The starting design is an 87-residue minibinder that lies against a lysine- and arginine-rich face of its target, ribosomal protein L38e from Hexamitinae. The structures and effects on binding described here all come from computation, not experiment.

Target: MPASINQEQFEKIVATQTVAELRVKRIERGNNQGHMKLKLRTPRRLYTLYLKDPGVAKTLVKAAQTKNIQIVKFKHGKRV

Starting design: QLEEYIWVNRIDGRIIIFVDEDAFDENDVYNPEGDDVQIELPDSGLSRREIFNRIYNEFIRLRREGRIRGSPSLLRRIARAIMRRLQ

This is the structural model for those sequences.
Amino acid sequence: MPASINQEQFEKIVATQTVAELRVKRIERGNNQGHMKLKLRTPRRLYTLYLKDPGVAKTLVKAAQTKNIQIVKFKHGKRV
Amino acid sequence: QLEEYIWVNRIDGRIIIFVDEDAFDENDVYNPEGDDVQIELPDSGLSRREIFNRIYNEFIRLRREGRIRGSPSLLRRIARAIMRRLQ
Repeated sequence: MPASINQEQFEKIVATQTVAELRVKRIERGNNQGHMKLKLRTPRRLYTLYLKDPGVAKTLVKAAQTKNIQIVKFKHGKRV
Repeated sequence: QLEEYIWVNRIDGRIIIFVDEDAFDENDVYNPEGDDVQIELPDSGLSRREIFNRIYNEFIRLRREGRIRGSPSLLRRIARAIMRRLQ
């Protein structure tokens, strides 16, 4: 099963592991609208960080970009 | 379509299958019980029928647990898409 992680774990994985992509999803409807899921895909495991604050998410995405990790964003359930 | 939600890696004599949770929904409504699916299979020793049955049975189990959504027909379509990734 995919692993649910916190921000500290997310940062450690980005710093120490090979990450094939970072998938960025915004929750667009319902009680949790505006919250973010950041998913790190590695060869063996998918990790998910759930964040209420999109500002924190933007910071983490930027940090992943400095490591040349491919960023994949989704809007309305579709890749953009 | 479905292919952008499916990844298959062969590593250490195993096949590791990832399916993004969005493959199981027709809408972008948040499912707080929802989760991505990861399935591990041995790289050899299974027939294509056995592989399909393991994938589909795992989907049915997860659906019973409320962890994914989807009609049986959608779940079969996803399993078939995974099989296309497995040569």

The binder's strands present Trp7 to target Arg23 and Arg41, and Ile16 and Phe18 to the region around target Arg44. In the binder's loops, Asp12, Asp20, Glu21, Asp22 and Asp36 form salt bridges with the basic surface. Each round makes replacements in the reference, the best design so far, and is judged against it.

## Round 1: positions 7 and 22

The sequence containing Trp7Arg and Asp22Glu is predicted to bind more loosely than the reference. Binder Trp7 packs against target Arg23 and Arg41, and binder Asp22 pairs with target Lys25; the variant has no reliable pose. An arginine facing arginines plausibly suffers repulsion, although the longer acid may also contribute.

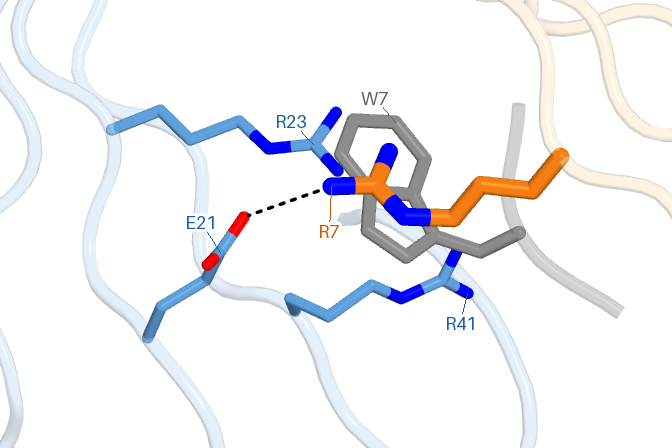
Trp7Arg near target Glu21, Arg23 and Arg41, with the old side chain gray, the new one orange and target residues blue. Each close-up shows one of several predicted models, with close polar atoms joined by dashes; a bond that most other predictions lack is treated as absent in the text.

## Round 2: positions 29 and 37

In the variant with Val29Leu and Val37Met, predicted binding is far weaker than in the reference. The binder's valines, in a loop and the third strand, only graze target Arg29 and Pro2, respectively. Such marginal contacts do not explain the loss, and the variant cannot be placed with confidence.

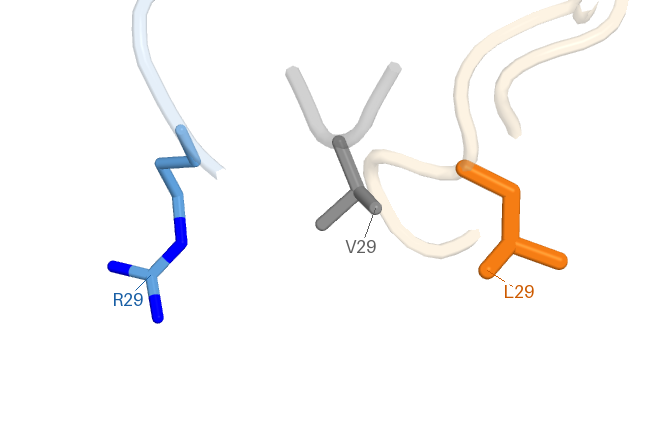
Val29Leu beside target Arg29, with the variant overlaid on the reference pose.

## Round 3: positions 21 and 25

Owing to Glu21Pro and Asp25Asn, the modelled complex weakens. Binder Glu21 forms salt bridges with target Lys37 and Lys39, while binder Asp25 has no stable partner. The new pose is uncertain, but both replacements remove negative charge, which probably matters against so basic a surface. Proline also constrains the loop.

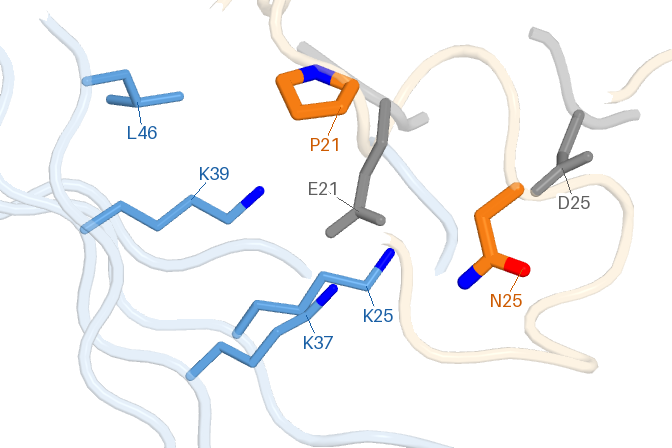
Glu21Pro and Asp25Asn with target Lys25, Lys37, Lys39 and Leu46.

## Round 4: positions 7 and 62

With Trp7Thr and Leu62Asn in place, the binder is predicted to fall far short of the reference, and no dependable pose emerges. Threonine is probably too small to cover target Arg23 and Arg41 as tryptophan does. Binder Leu62, in the first helix, makes no lasting target contact, so any harm there may come through the fold.

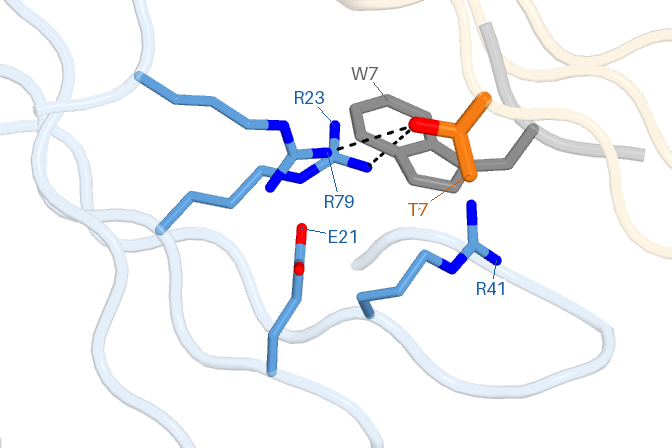
Trp7Thr among target Glu21, Arg23, Arg41 and Arg79.

## Round 5: positions 9 and 38

The sequence containing Asn9Arg and Gln38Glu is expected to bind much more loosely. Binder Asn9 and Gln38 hydrogen-bond to the backbone of target Pro43 and Arg44, respectively. The variant's placement is unresolved, but arginine may be too long for the first bond, and glutamate lacks the amide donor that could make the second.

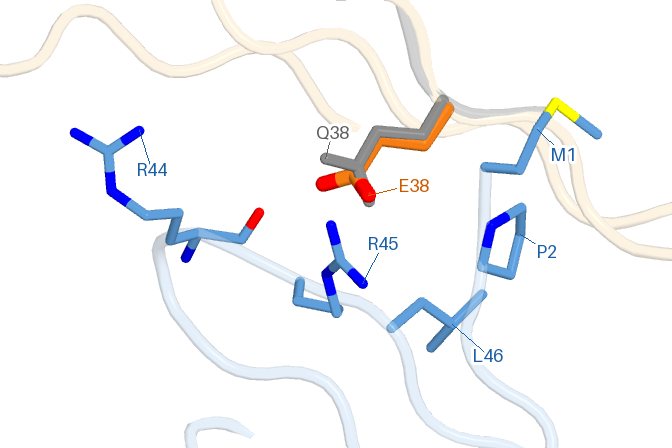
Gln38Glu overlaid on the reference pose, near target Met1, Pro2 and Arg44 to Leu46.

## Round 6: positions 12 and 18

In the variant with Asp12Phe and Phe18Trp, computed binding is weaker and the pose is unreliable. Phenylalanine cannot keep the salt bridge from binder Asp12 to target Arg44. Tryptophan enlarges a second-strand side chain already packed against target Arg44, Arg45 and Leu46. Either could be responsible.

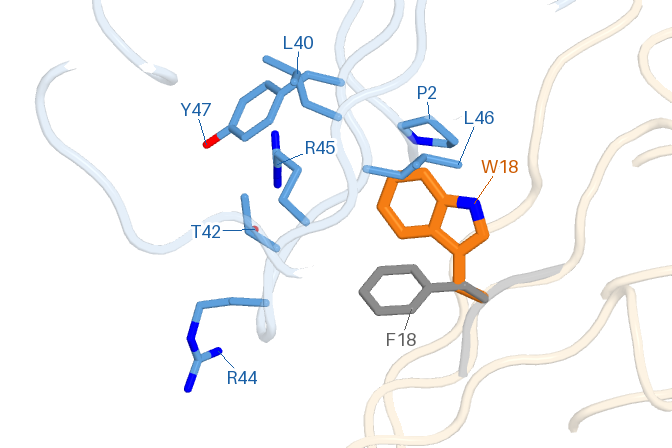
Phe18Trp overlaid on the reference pose, near target Pro2, Thr42 and Arg44 to Tyr47.

## Round 7: position 7

Owing to Trp7Phe alone, the modelled complex weakens sharply and loses its well-defined pose. Aromatic character is therefore not enough at this first-strand position. The broader, electron-rich indole of tryptophan probably stacks better against target Arg23 and Arg41, consistent with the earlier arginine and threonine variants.

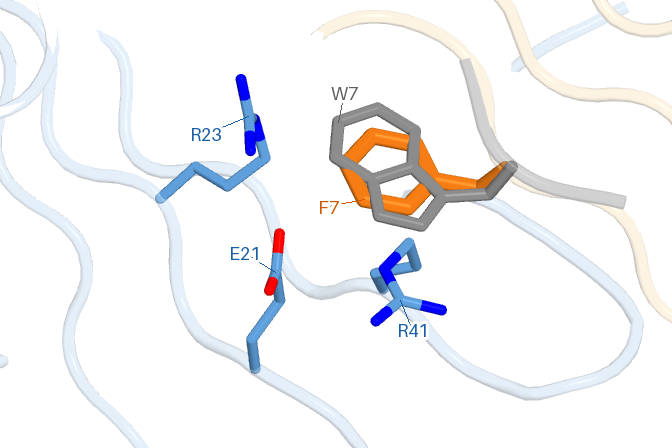
Trp7Phe overlaid on the reference pose, beside target Glu21, Arg23 and Arg41.

## Round 8: positions 18 and 62

With Phe18Met and Leu62Tyr in place, the binder underperforms the reference by a wide predicted margin. Flexible methionine may pack less firmly on target Arg44 to Leu46, or tyrosine may disturb the binder's helix. With no trustworthy pose, neither explanation can be preferred.

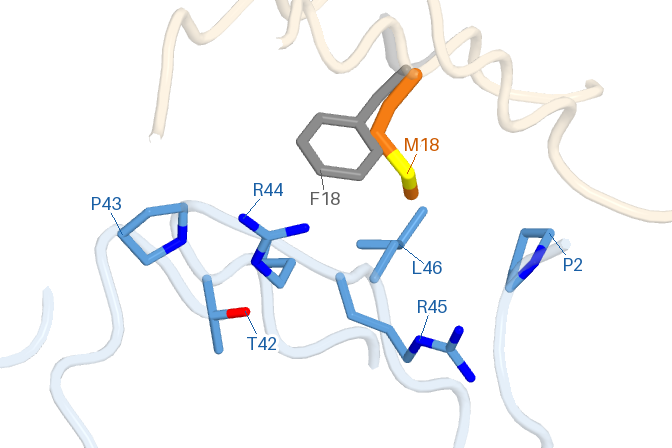
Phe18Met overlaid on the reference pose, near target Pro2 and Thr42 to Leu46.

## Round 9: positions 12 and 18

The sequence containing Asp12Val and Phe18Gln is predicted to bind more loosely. Valine removes the charge that pairs with target Arg44, and glutamine puts a polar amide where a hydrophobic ring packs. Both are plausible costs, though the variant's contacts cannot be established.

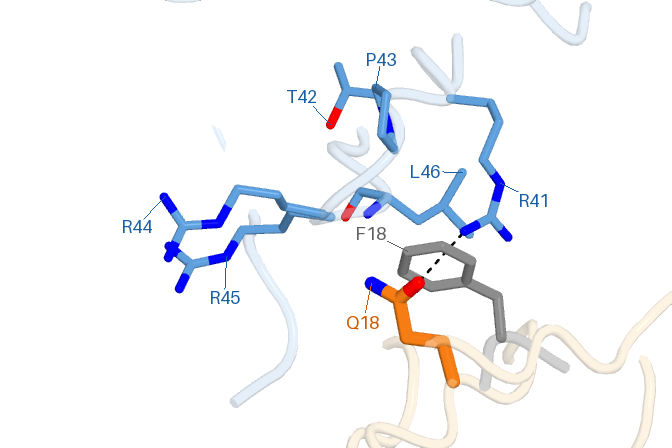
Phe18Gln alongside target Arg41 to Leu46.

## Round 10: positions 38 and 62

In the variant with Gln38Glu and Leu62Pro, predicted binding is weaker, again without a settled pose. Glutamate may forfeit the hydrogen bond to the backbone of target Arg44. Proline tends to break helices, however, so the loss cannot be assigned to binder position 38.

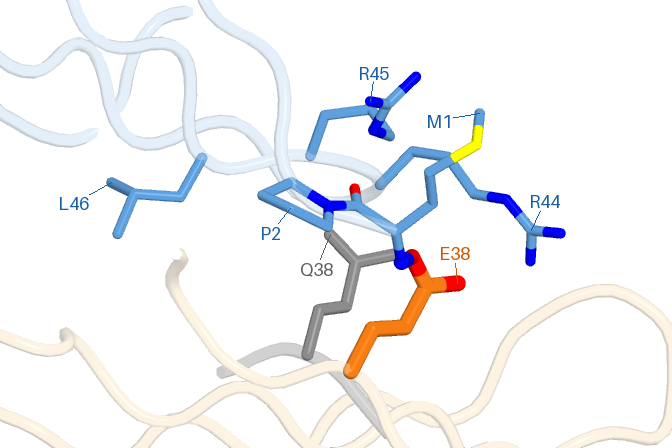
Gln38Glu near target Met1, Pro2, Arg44, Arg45 and Leu46.

## Round 11: positions 11 and 28

Owing to Ile11Leu and Asp28Glu, the modelled complex weakens greatly. Binder Ile11 only brushes target Pro43 and Arg44, and binder Asp28 lies near the like charge of target Glu28. A longer acid might increase that repulsion, while leucine is less suited to a strand, but the pose is too uncertain to tell.

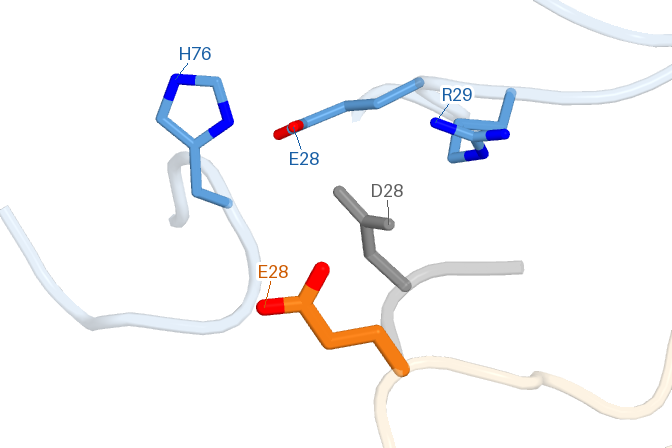
Binder Asp28Glu overlaid on the reference pose, near target Glu28, Arg29 and His76.

## Round 12: position 38

With Gln38Gly in place, the binder is predicted to outperform the reference. This third-strand position gives up its hydrogen bond to target Arg44 and now only skims target Met1 and Pro2. Elsewhere, binder Phe18 gains packing on target Met1, binder Glu21 a salt bridge to target Lys25, and binder Pro32 a backbone hydrogen bond to target Lys37.

Removing the side chain apparently lets the partners settle together more favorably. The hydrogen bond proves dispensable, so its loss alone is unlikely to explain the glutamate variants. The Gly38 design becomes the reference.

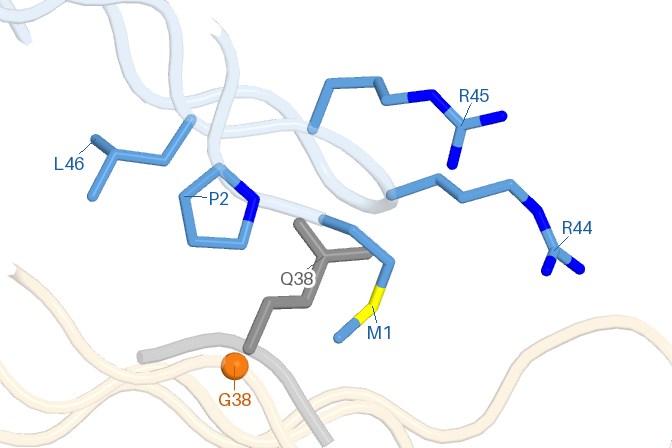
Gln38Gly beside target Met1, Pro2 and Arg44 to Leu46.

## Round 13: positions 30 and 38

The sequence containing Tyr30Leu and Gly38Phe is expected to bind far more loosely and has no convincing pose. In the reference, binder Tyr30 rests on target Lys25 and Gly77. Leucine offers less surface there, while phenylalanine may crowd the space beside target Met1 and Pro2 that glycine leaves open.

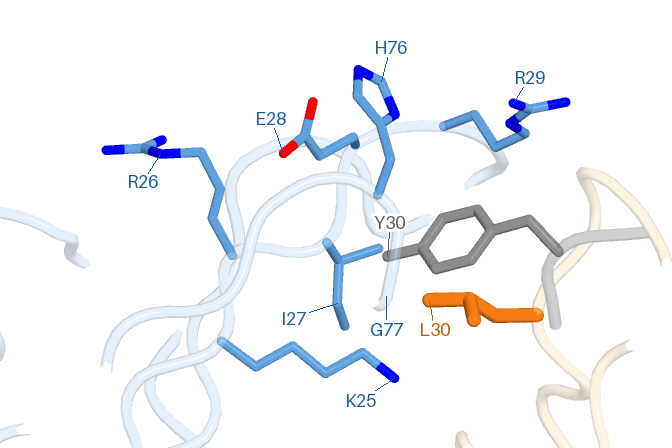
Tyr30Leu overlaid on the reference pose, near target Lys25 to Arg29, His76 and Gly77.

## Round 14: position 18

In the Phe18Trp variant, computed binding is much weaker than in the reference. Binder Phe18 sits among target Met1, Pro2, Arg44, Arg45 and Leu46; with tryptophan, the binder cannot be reliably positioned. Here the replacement is isolated, and it suggests that this site has no room for a larger ring system.

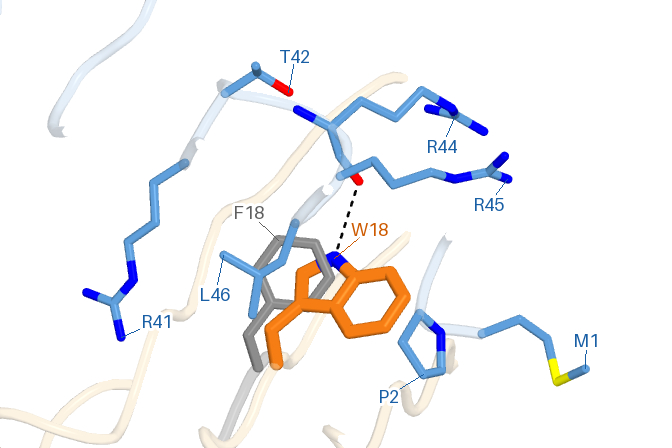
Phe18Trp among target Met1, Pro2, Arg41, Thr42 and Arg44 to Leu46.

## Round 15: positions 6 and 12

Owing to Ile6Met and Asp12Glu, the modelled complex strengthens. Binder position 6, in the first strand, has no steady contact with the target before or after. Binder Glu12 keeps the salt bridge to target Arg44, and its extra reach may improve the geometry, though the contacts do not show why the pair helps. Both replacements enter the reference.

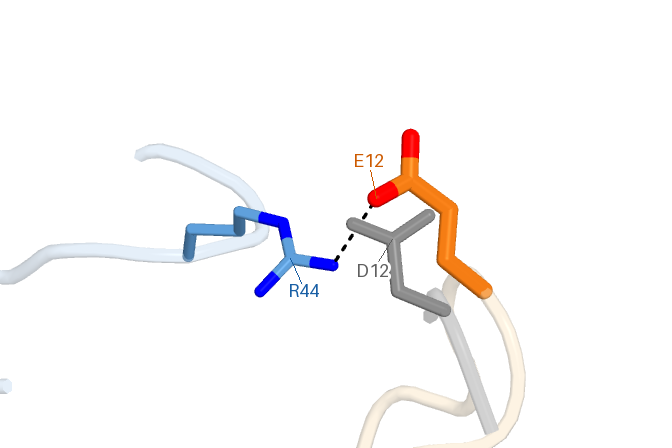
Asp12Glu with target Arg44.

## Round 16: positions 16 and 29

With Ile16Ala and Val29Asn in place, the binder is predicted to lag far behind the reference, and its pose is doubtful. Alanine probably loses the packing of binder Ile16 on target Arg44. Binder Val29 hardly meets target Arg29, yet both variants altering it fare badly, so it may also matter.

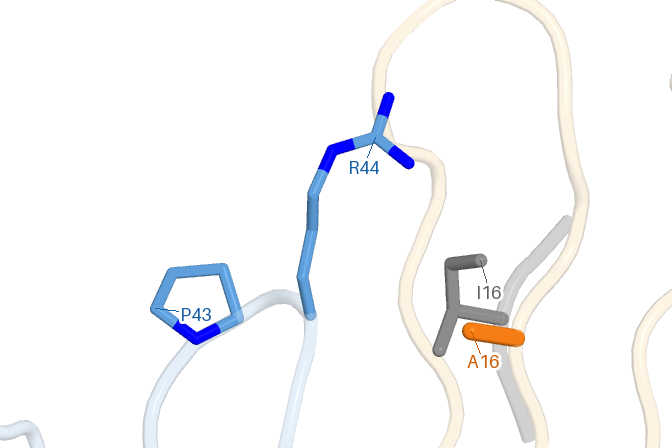
Ile16Ala overlaid on the reference pose, beside target Pro43 and Arg44.

## Round 17: positions 6 and 18

The sequence containing Met6Ile and Phe18Leu is predicted to bind more tightly. The restored Ile6 still has no regular target partner. Binder Leu18 retains packing on target Met1, Arg44 and Arg45 but releases Pro2 and Leu46. Binder Tyr30 packs on target Lys25 and binder Asp36 gains a hydrogen bond to target Thr48, while binder Glu40 leaves target Met1.

A compact, branched hydrophobe may fit this site better, although the leucine is not tested alone. This design becomes the reference.

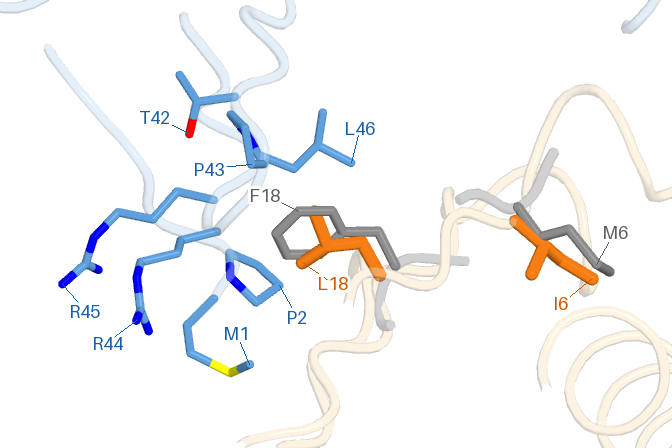
Phe18Leu and Met6Ile with target Met1, Pro2 and Thr42 to Leu46.

## Round 18: positions 18 and 36

In the variant with Leu18Tyr and Asp36Tyr, predicted binding is far weaker, with no credible pose. Tyrosine brings back bulk at binder position 18. It also displaces binder Asp36, which packs on target Pro2 and Leu46, pairs with target Lys39 and hydrogen-bonds to target Thr48. Crowding and lost charge are both likely costs.

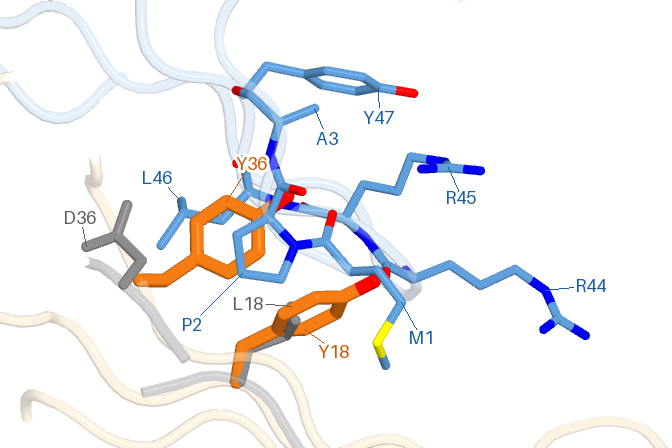
Leu18Tyr and Asp36Tyr overlaid on the reference pose, near target Met1 to Ala3 and Arg44 to Tyr47.

## What the target favors

The best design is that of round 17, carrying Asp12Glu, Phe18Leu and Gln38Gly. It is predicted to bind far better than the start, with a confidently modelled interface.

Final design: QLEEYIWVNRIEGRIIILVDEDAFDENDVYNPEGDDVGIELPDSGLSRREIFNRIYNEFIRLRREGRIRGSPSLLRRIARAIMRRLQ

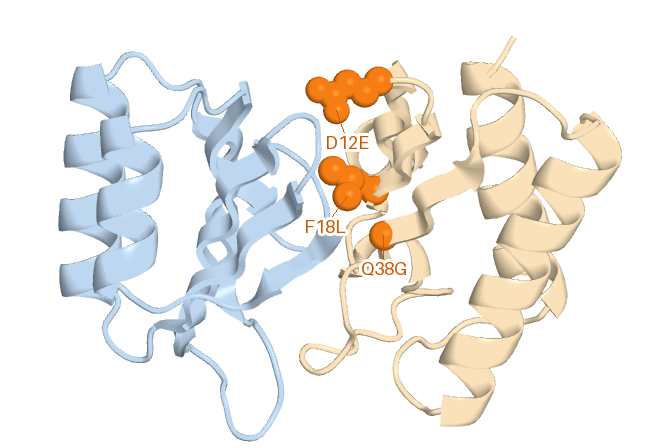
The final complex, with the target pale blue, the binder pale orange and side chains that differ from the start as orange spheres.

The predictions favor acidic loops around a hydrophobic center. Binder Glu12 pairs with target Arg44, and binder Glu4 with target Arg79. Binder Asp20, Glu21, Asp22 and Asp36 together meet target Arg23, Lys25, Lys37 and Lys39. On the strands, the favored binder residues are tryptophan at 7 against target Arg23 and Arg41, asparagine at 9 against target Pro43, and medium-sized branched hydrophobes at 11, 16 and 18 around target Arg44. Binder Tyr30 covers target Lys25 and Ile27, and glycine is the best residue tried at binder position 38.

The clearest things to avoid, each tested alone, are shrinking binder Trp7 to phenylalanine and enlarging position 18 to tryptophan. Paired replacements argue more tentatively against removing interface acids, adding arginine opposite this basic face, placing bulk or charge at position 38, and altering binder Val29 or Leu62.